Q: The target is a DUF4440 domain-containing protein from Bacteroidota: MKTTPVLQLHKELLAAIAAKNEPFLREHIRQEFLFTSANADVLNKEAFVKGFAMNPALKLPLFEPSGQQVIMVNETAIVTAVVHINIIRGNNAPEELWERITETYIQDKGQWKLLASQATFIRR

The starting nanobody, numbered sequentially along its chain, is: QVQLQESGGGLVQAGGSLRLSCVASGRTSNLKLMVWFRQAPGKERKFVAAIRGGRTFYAESVKGRFTISRDNAKNTVHLQMNSLKPEDTAVYYCHSIDDETSENYWGKGTQVTVSS

The predicted pose of the binder on its target:
Amino acid sequence: MKTTPVLQLHKELLAAIAAKNEPFLREHIRQEFLFTSANADVLNKEAFVKGFAMNPALKLPLFEPSGQQVIMVNETAIVTAVVHINIIRGNNAPEELWERITETYIQDKGQWKLLASQATFIRR
Amino acid sequence: QVQLQESGGGLVQAGGSLRLSCVASGRTSNLKLMVWFRQAPGKERKFVAAIRGGRTFYAESVKGRFTISRDNAKNTVHLQMNSLKPEDTAVYYCHSIDDETSENYWGKGTQVTVSS
Repeated sequence: MKTTPVLQLHKELLAAIAAKNEPFLREHIRQEFLFTSANADVLNKEAFVKGFAMNPALKLPLFEPSGQQVIMVNETAIVTAVVHINIIRGNNAPEELWERITETYIQDKGQWKLLASQATFIRR
Repeated sequence: QVQLQESGGGLVQAGGSLRLSCVASGRTSNLKLMVWFRQAPGKERKFVAAIRGGRTFYAESVKGRFTISRDNAKNTVHLQMNSLKPEDTAVYYCHSIDDETSENYWGKGTQVTVSS
């Protein structure tokens, strides 16, 4: 019951990335947000939103989470998931990727918001 | 095993239209992403359009002129090409990736030639 809101937000955030829904991303991601990419780059909120999610050179035909696990401690939630990805970069052939992600959520005035995320490549 | 076979290429005047088809055969149930590429003489192969789950994606050079569509009952993907230009001249390839095995499949291509 208490985990349902954060799991719903997690799914909605990934869908918003694939759909390039900038208003939703900015509303539900904390200003202090840090993302560590599977290539070990560290992006702040602006770099993540503009350089990845909203980047017109990147297309995400598939960006789908599965296997979610949630740990909640007080007003903090940790979500892990596997993300199955198709990504098209510019004019290149589509790539298929599998990543495990770990996300940290905090409550902000009764609403969950994403504070941190890290991705790791799954070797297949 | 999967085979992709393109058809519908040919010679057309600038401003004309062509409709390409790509038929998939074999174990096709996990070919969710379908892609068109093209390769002009002496150039590298370039992305044209993709379709997955009703969502469509296009290279900027073809937006508004080309339309990708899919008939799942016939395991066929189409590329409707309108307002063709000489720079659209290329061999067009159909491509997919199997979602379960990650195997990549390419068709043998179909030639499109647009004369001025």

A: Every structure and binding outcome discussed here is computed, not measured.

Q: The first round changes the binder with R55K, F57H and D99R. In CDR2, Arg55 hydrogen-bonds to the target's Ala18 and Leu60 backbone, and Phe57 lies against its Lys59, Leu60 and Pro61. In CDR3, Asp99 rests on target His84, near the like-charged Glu96. Do these changes weaken predicted binding?

A: Yes, greatly. No reliable pose emerges, and the three effects cannot be separated. The starting design remains the reference, the best so far.

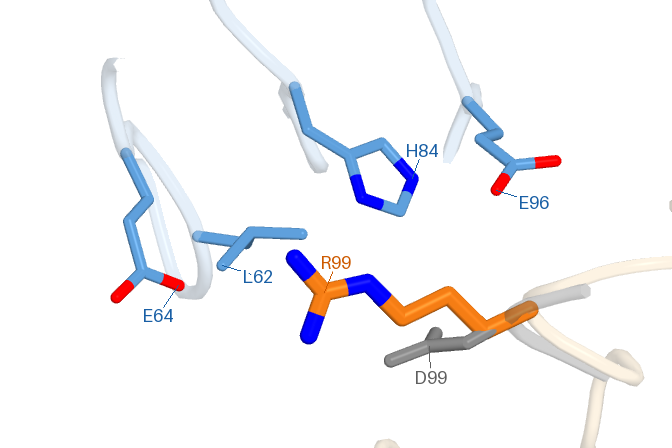
D99R, overlaid on the reference pose near His84 and Glu96, with the old side chain gray, the new one orange and target residues blue. Here and below, any dashes link polar atoms that lie close in one sampled model; the text follows the consensus of the predictions, so the two can differ.

Q: D99E lengthens the acid beside the target's His84 and Glu96. I claim it improves predicted binding. Agree or disagree?

A: Disagree; it is predicted to bind worse. Glu99 still meets His84, but binder Arg52 loses its hydrogen bond to target Asn86, which may explain the drop.

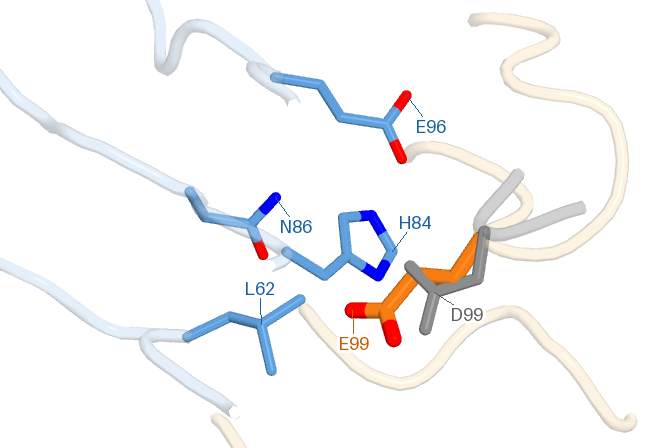
D99E with target Leu62, His84, Asn86 and Glu96.

Q: Next come L33Y, Y58Q and I97L. Leu33, in CDR1, nestles against the target's Pro61, Asn86 and Pro94. Tyr58 grazes its Lys59, and Ile97 its Pro94 and Glu96. True or false: modelled binding weakens.

A: True, sharply, with no dependable pose. Leu33 has the most contact to lose, but no change is isolated.

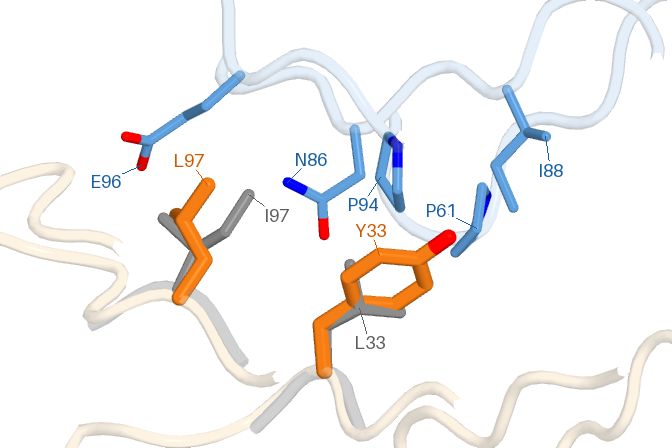
L33Y and I97L, overlaid near target Pro61, Asn86 and Pro94.

Q: Does L33K alone, replacing that leucine between the target's prolines, weaken expected binding?

A: Yes, by a lot, and the complex becomes uncertain. A charged amine probably suits those nonpolar rings poorly.

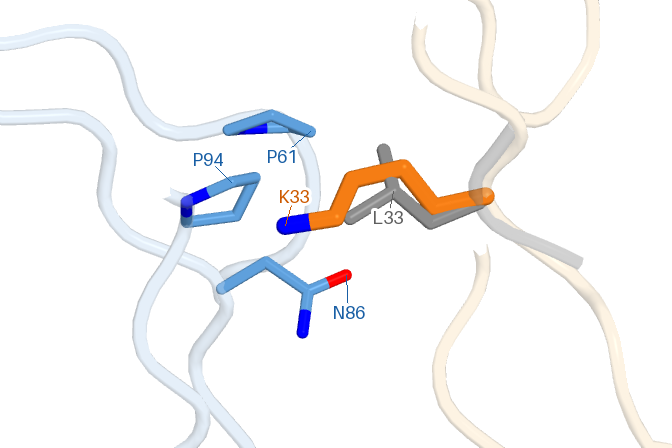
L33K, overlaid near target Pro61, Asn86 and Pro94.

Q: Binder Arg52, in CDR2, lies along the target's Pro61 and Leu62 and hydrogen-bonds to its Asn86. Suppose I say R52F gives a better predicted binder?

A: I disagree; it comes out far worse, without a trustworthy pose. Phenylalanine offers nonpolar surface but cannot supply the hydrogen bond, a likely cost.

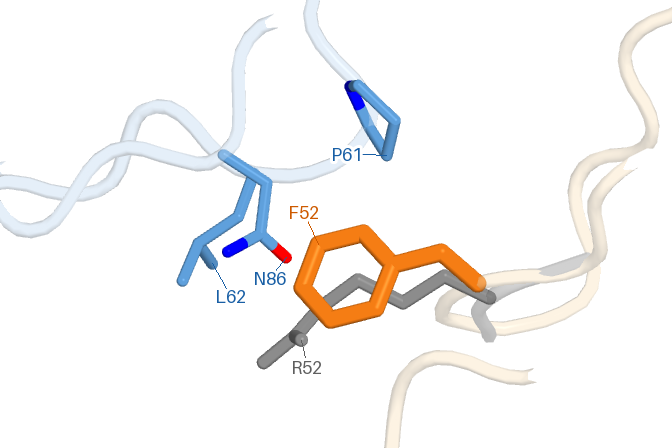
R52F, overlaid near target Pro61, Leu62 and Asn86.

Q: R52T puts a small polar residue at the same site. True or false: predicted binding falls.

A: True, steeply, and placement is again unresolved. Threonine can hydrogen-bond, but is probably too short to span arginine's contacts.

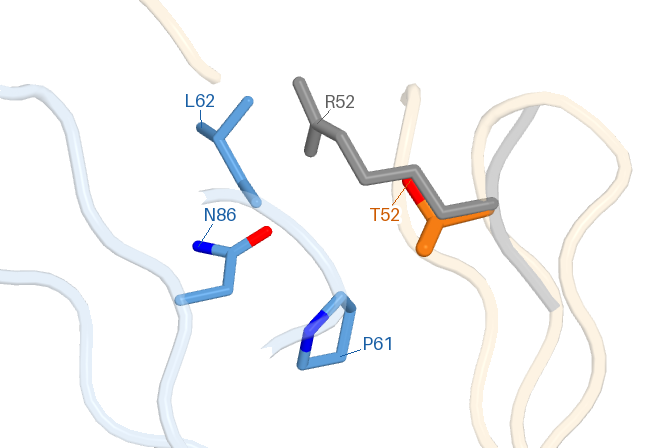
R52T, overlaid near target Pro61, Leu62 and Asn86.

Q: F57D replaces the ring covering the target's Lys59, Leu60 and Pro61. Is computed binding weaker?

A: Yes, much weaker, with no convincing pose. Any attraction to Lys59 apparently cannot make up for the ring's broad packing.

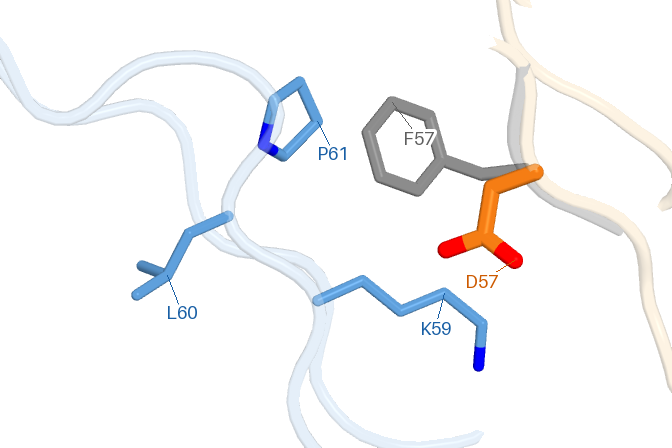
F57D, overlaid near target Lys59, Leu60 and Pro61.

Q: Binder Glu100, in CDR3, only brushes target Arg124. My claim is that E100W improves predicted binding. Agreed?

A: No, it is expected to bind worse. Trp100 gains a hydrogen bond to Arg124 involving the backbone, so the contacts do not explain the decline.

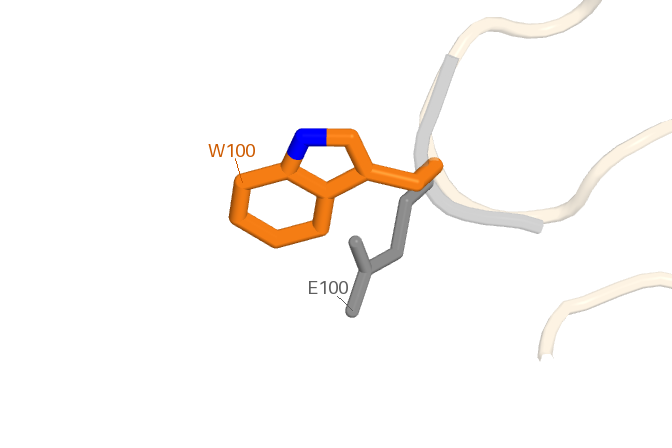
E100W, with no target residue close enough to draw.

Q: E100N swaps the same glutamate for a neutral amide. True or false: modelled binding weakens.

A: False; it barely shifts. Asn100 also just brushes the target's Arg124, suggesting that the charge matters little. The change is not kept.

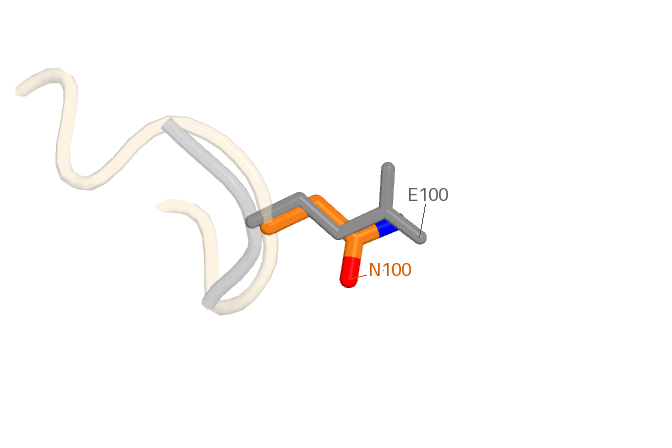
E100N, with no target residue close enough to draw.

Q: Now R55E, Y58H and S102R. Arg55 bonds to the target's backbone, Tyr58 skims its Lys59, and Ser102, in CDR3, hydrogen-bonds to its Glu96. Does predicted binding suffer?

A: Yes, badly, and no pose is credible. Glutamate cannot donate arginine's hydrogen bonds, though the other changes may contribute too.

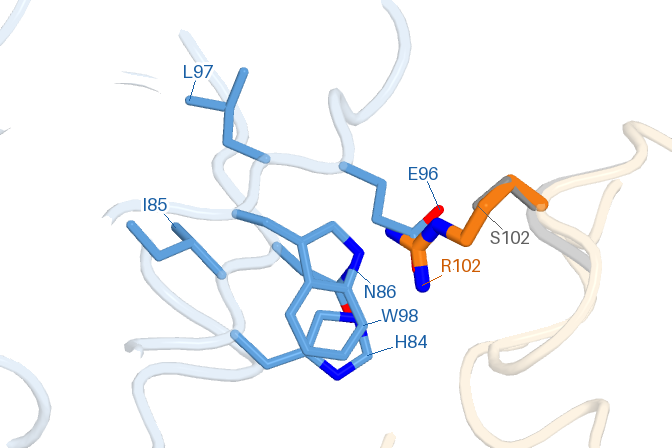
S102R, overlaid near target His84, Glu96 and Trp98.

Q: Binder Asp98 hardly touches target Glu96. I claim D98N makes a better predicted binder. Do you agree?

A: I disagree; it is about equal. Asn98 remains marginal. The binder's framework gains contacts, Lys46 with target Asn91 and Phe47 with target Lys59, without evident benefit. The reference stands.

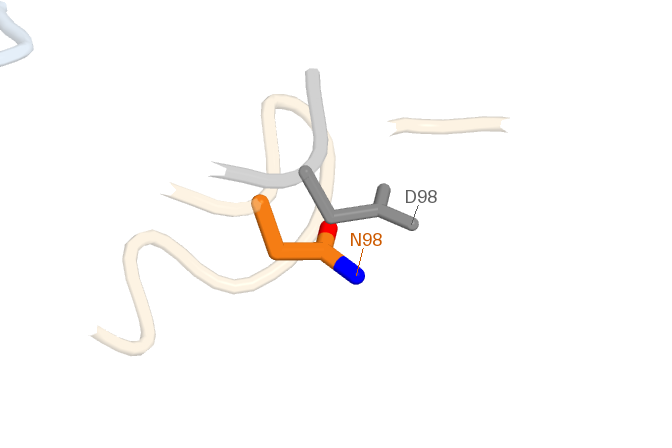
D98N, with no target residue close enough to draw.

Q: This round combines L33S, V35I and D99L. Leu33 and Val35 both touch target Pro94, and Asp99 touches target His84. True or false: expected binding weakens.

A: True, greatly, leaving no reliable pose. Shrinking Leu33 could remove important packing, but its share is unknown.

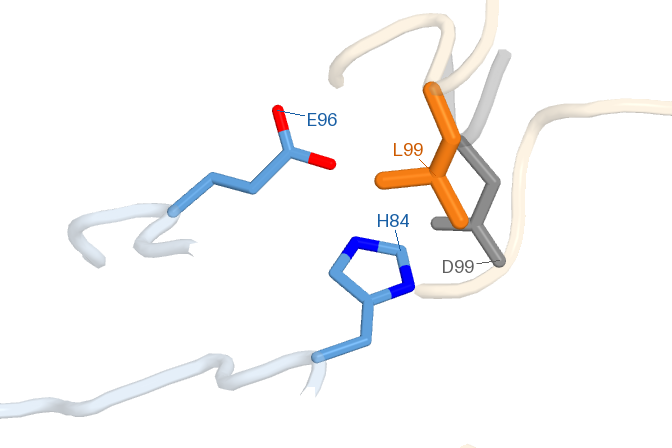
D99L, overlaid near target His84 and Glu96.

Q: R52K, D99E and S102G alter the binder's links to target Asn86, His84 and Glu96, respectively. Is modelled binding weaker?

A: Yes, far weaker, and the docking is uncertain. Keeping a positive charge at 52 is not enough in this combination, though lysine cannot be judged separately.

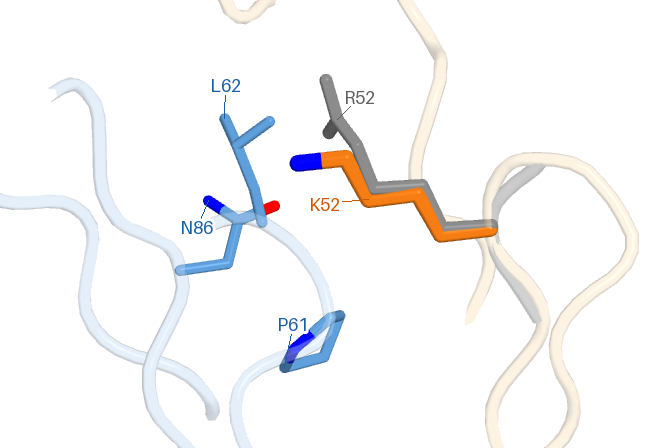
R52K, overlaid near target Pro61, Leu62 and Asn86.

Q: R52T, D99A and S102Y alter those same three links. I claim predicted binding improves. Agree or disagree?

A: Disagree; it is much worse, with no settled pose. R52T does similar damage alone, so this says little about the other two.

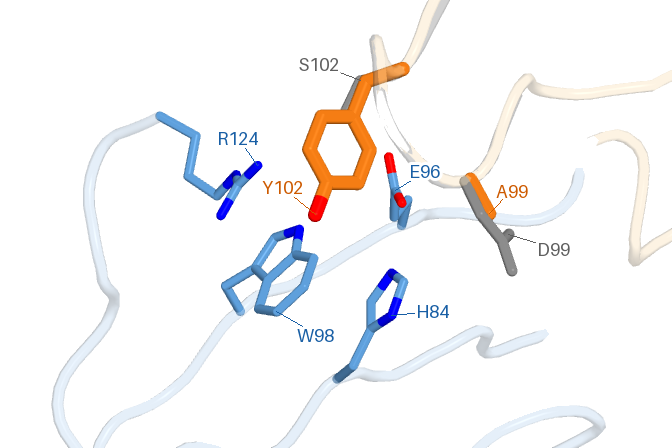
S102Y and D99A, overlaid near target His84, Glu96 and Trp98.

Q: L33F keeps a hydrophobic side chain against the target's Pro61, Asn86 and Pro94. True or false: computed binding drops.

A: True, heavily, and no firm pose is found. Together with the lysine result, this suggests that the site needs leucine's size and shape as well as its nonpolar character.

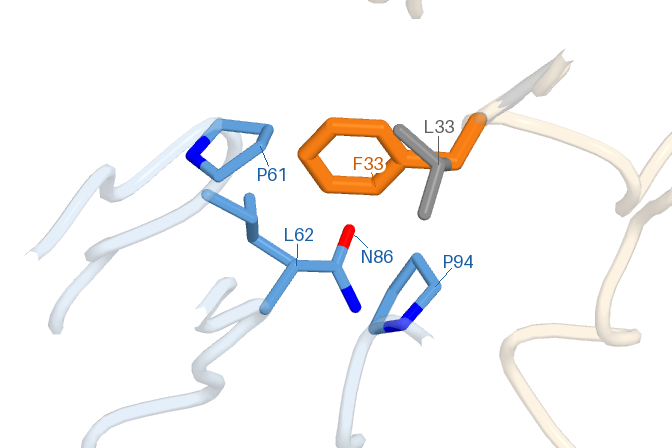
L33F, overlaid near target Pro61, Asn86 and Pro94.

Q: Next are G54E, D99E and S102T. Gly54, in CDR2, has no steady target contact, Asp99 rests on target His84, and Ser102 bonds to target Glu96. Do they weaken predicted binding?

A: No, they strengthen it, and this becomes the reference. Glu54 makes no steady contact either. Glu99 lies against target Glu96 despite their like charges, and Thr102 trades the hydrogen bond for packing on target Trp98. Binder Lys46 now meets target Asn91, while binder Phe47 reaches target Lys59 and rearranges its hydrogen bond to Asn91.

Threonine's extra methyl may suit the tryptophan ring, but no single change can take the credit. Since D99E alone is unfavorable, its companions evidently matter.

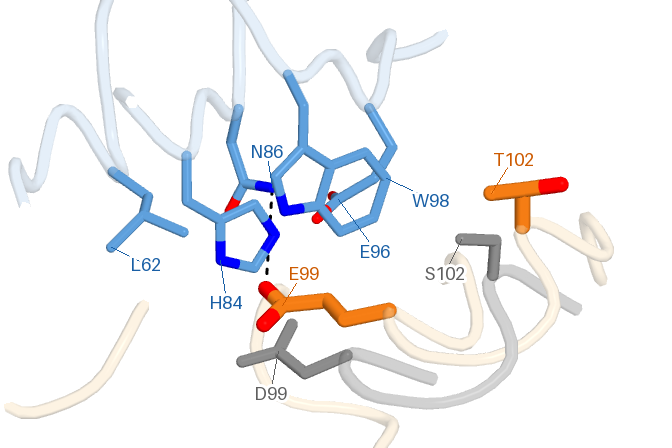
D99E and S102T with target His84, Glu96 and Trp98.

Q: In this new reference, CDR3's Asn104 has no steady target contact. I claim N104Y improves expected binding. Agreed?

A: No, it is predicted to bind far worse. Tyr104 only grazes the target's Pro94, Glu95 and Glu96, and binder Phe47's bond to target Asn91 reverts to its backbone-to-backbone form. These small differences do not explain so large a loss.

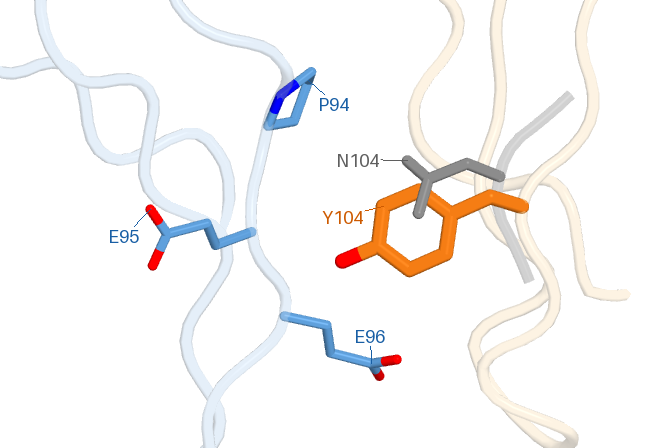
N104Y with target Pro94, Glu95 and Glu96.

Q: N104R puts a long, positive side chain in place of that same asparagine. True or false: modelled binding weakens.

A: False; it strengthens, and this becomes the reference. Arg104 hydrogen-bonds to the backbone of target Pro94. Arginine's flexible reach probably lets it meet the carbonyl where tyrosine does not, and its charge may suit the nearby target glutamates.

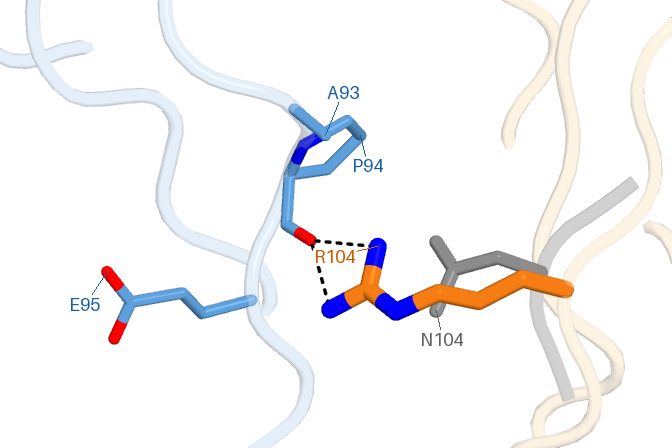
N104R with target Ala93, Pro94 and Glu95.

Q: F57Y adds a hydroxyl to the ring against the target's Lys59, Leu60 and Pro61. Does it weaken predicted binding?

A: Yes, greatly. The pose shifts, Tyr57 keeps Lys59 and Pro61 but loses Leu60, and binder Arg55 loses a hydrogen bond the reference makes to the target's Pro61 backbone. As with aspartate, a polar group seems to fit this patch poorly.

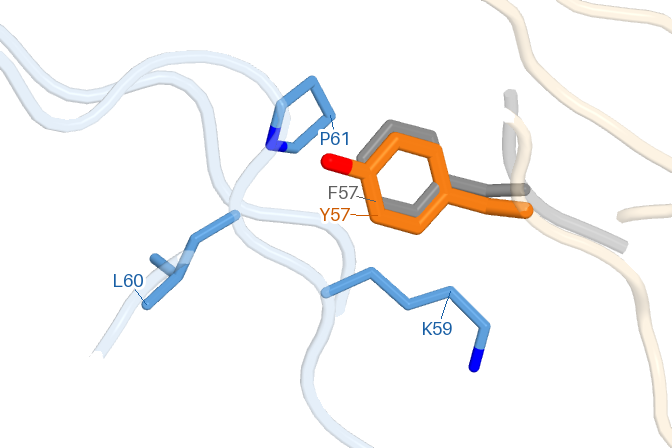
F57Y with target Lys59, Leu60 and Pro61.

Q: Which design is best overall?

A: The one carrying G54E, D99E, S102T and N104R, which has a confidently modelled interface and is predicted to bind far better than the start. Its sequence is: QVQLQESGGGLVQAGGSLRLSCVASGRTSNLKLMVWFRQAPGKERKFVAAIRGERTFYAESVKGRFTISRDNAKNTVHLQMNSLKPEDTAVYYCHSIDEETTERYWGKGTQVTVSS

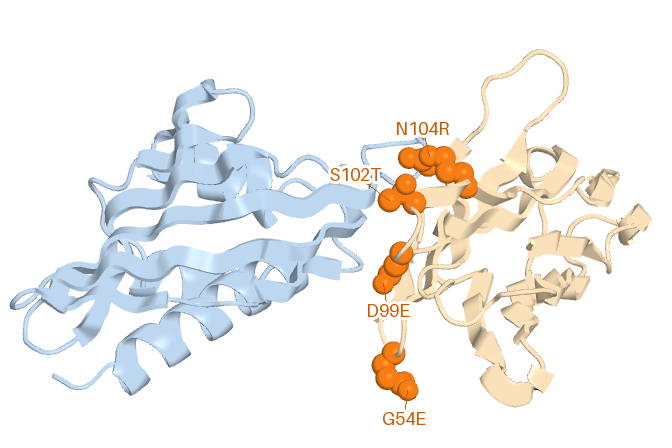
The final complex, with the target pale blue, the binder pale orange and the changed side chains as orange spheres.

Q: What does this target want from a binder?

A: The predictions favor close packing around the target's Pro61 and Pro94 loops, supported by hydrogen bonds. The binder needs a compact, nonpolar leucine at 33 between the prolines, a long arginine at 52 reaching target Asn86, and an unsubstituted phenylalanine at 57 across target Lys59 to Pro61.

Binder Arg55 bonds to the target's backbone, while framework Phe37, Lys46 and Phe47 cover the loop running from target Ile88 to Pro94, though none of these is tested alone. In CDR3, the predictions favor arginine at 104 for the target's Pro94 backbone. They also favor Glu99 and Thr102, near target Glu96 and Trp98, as a set with Glu54.

They argue against charge or a ring at 33, phenylalanine or threonine at 52, aspartate or tyrosine at 57, and large aromatics at 100 or 104. Neutralizing the peripheral acid at 98 or 100 with asparagine brings no predicted gain.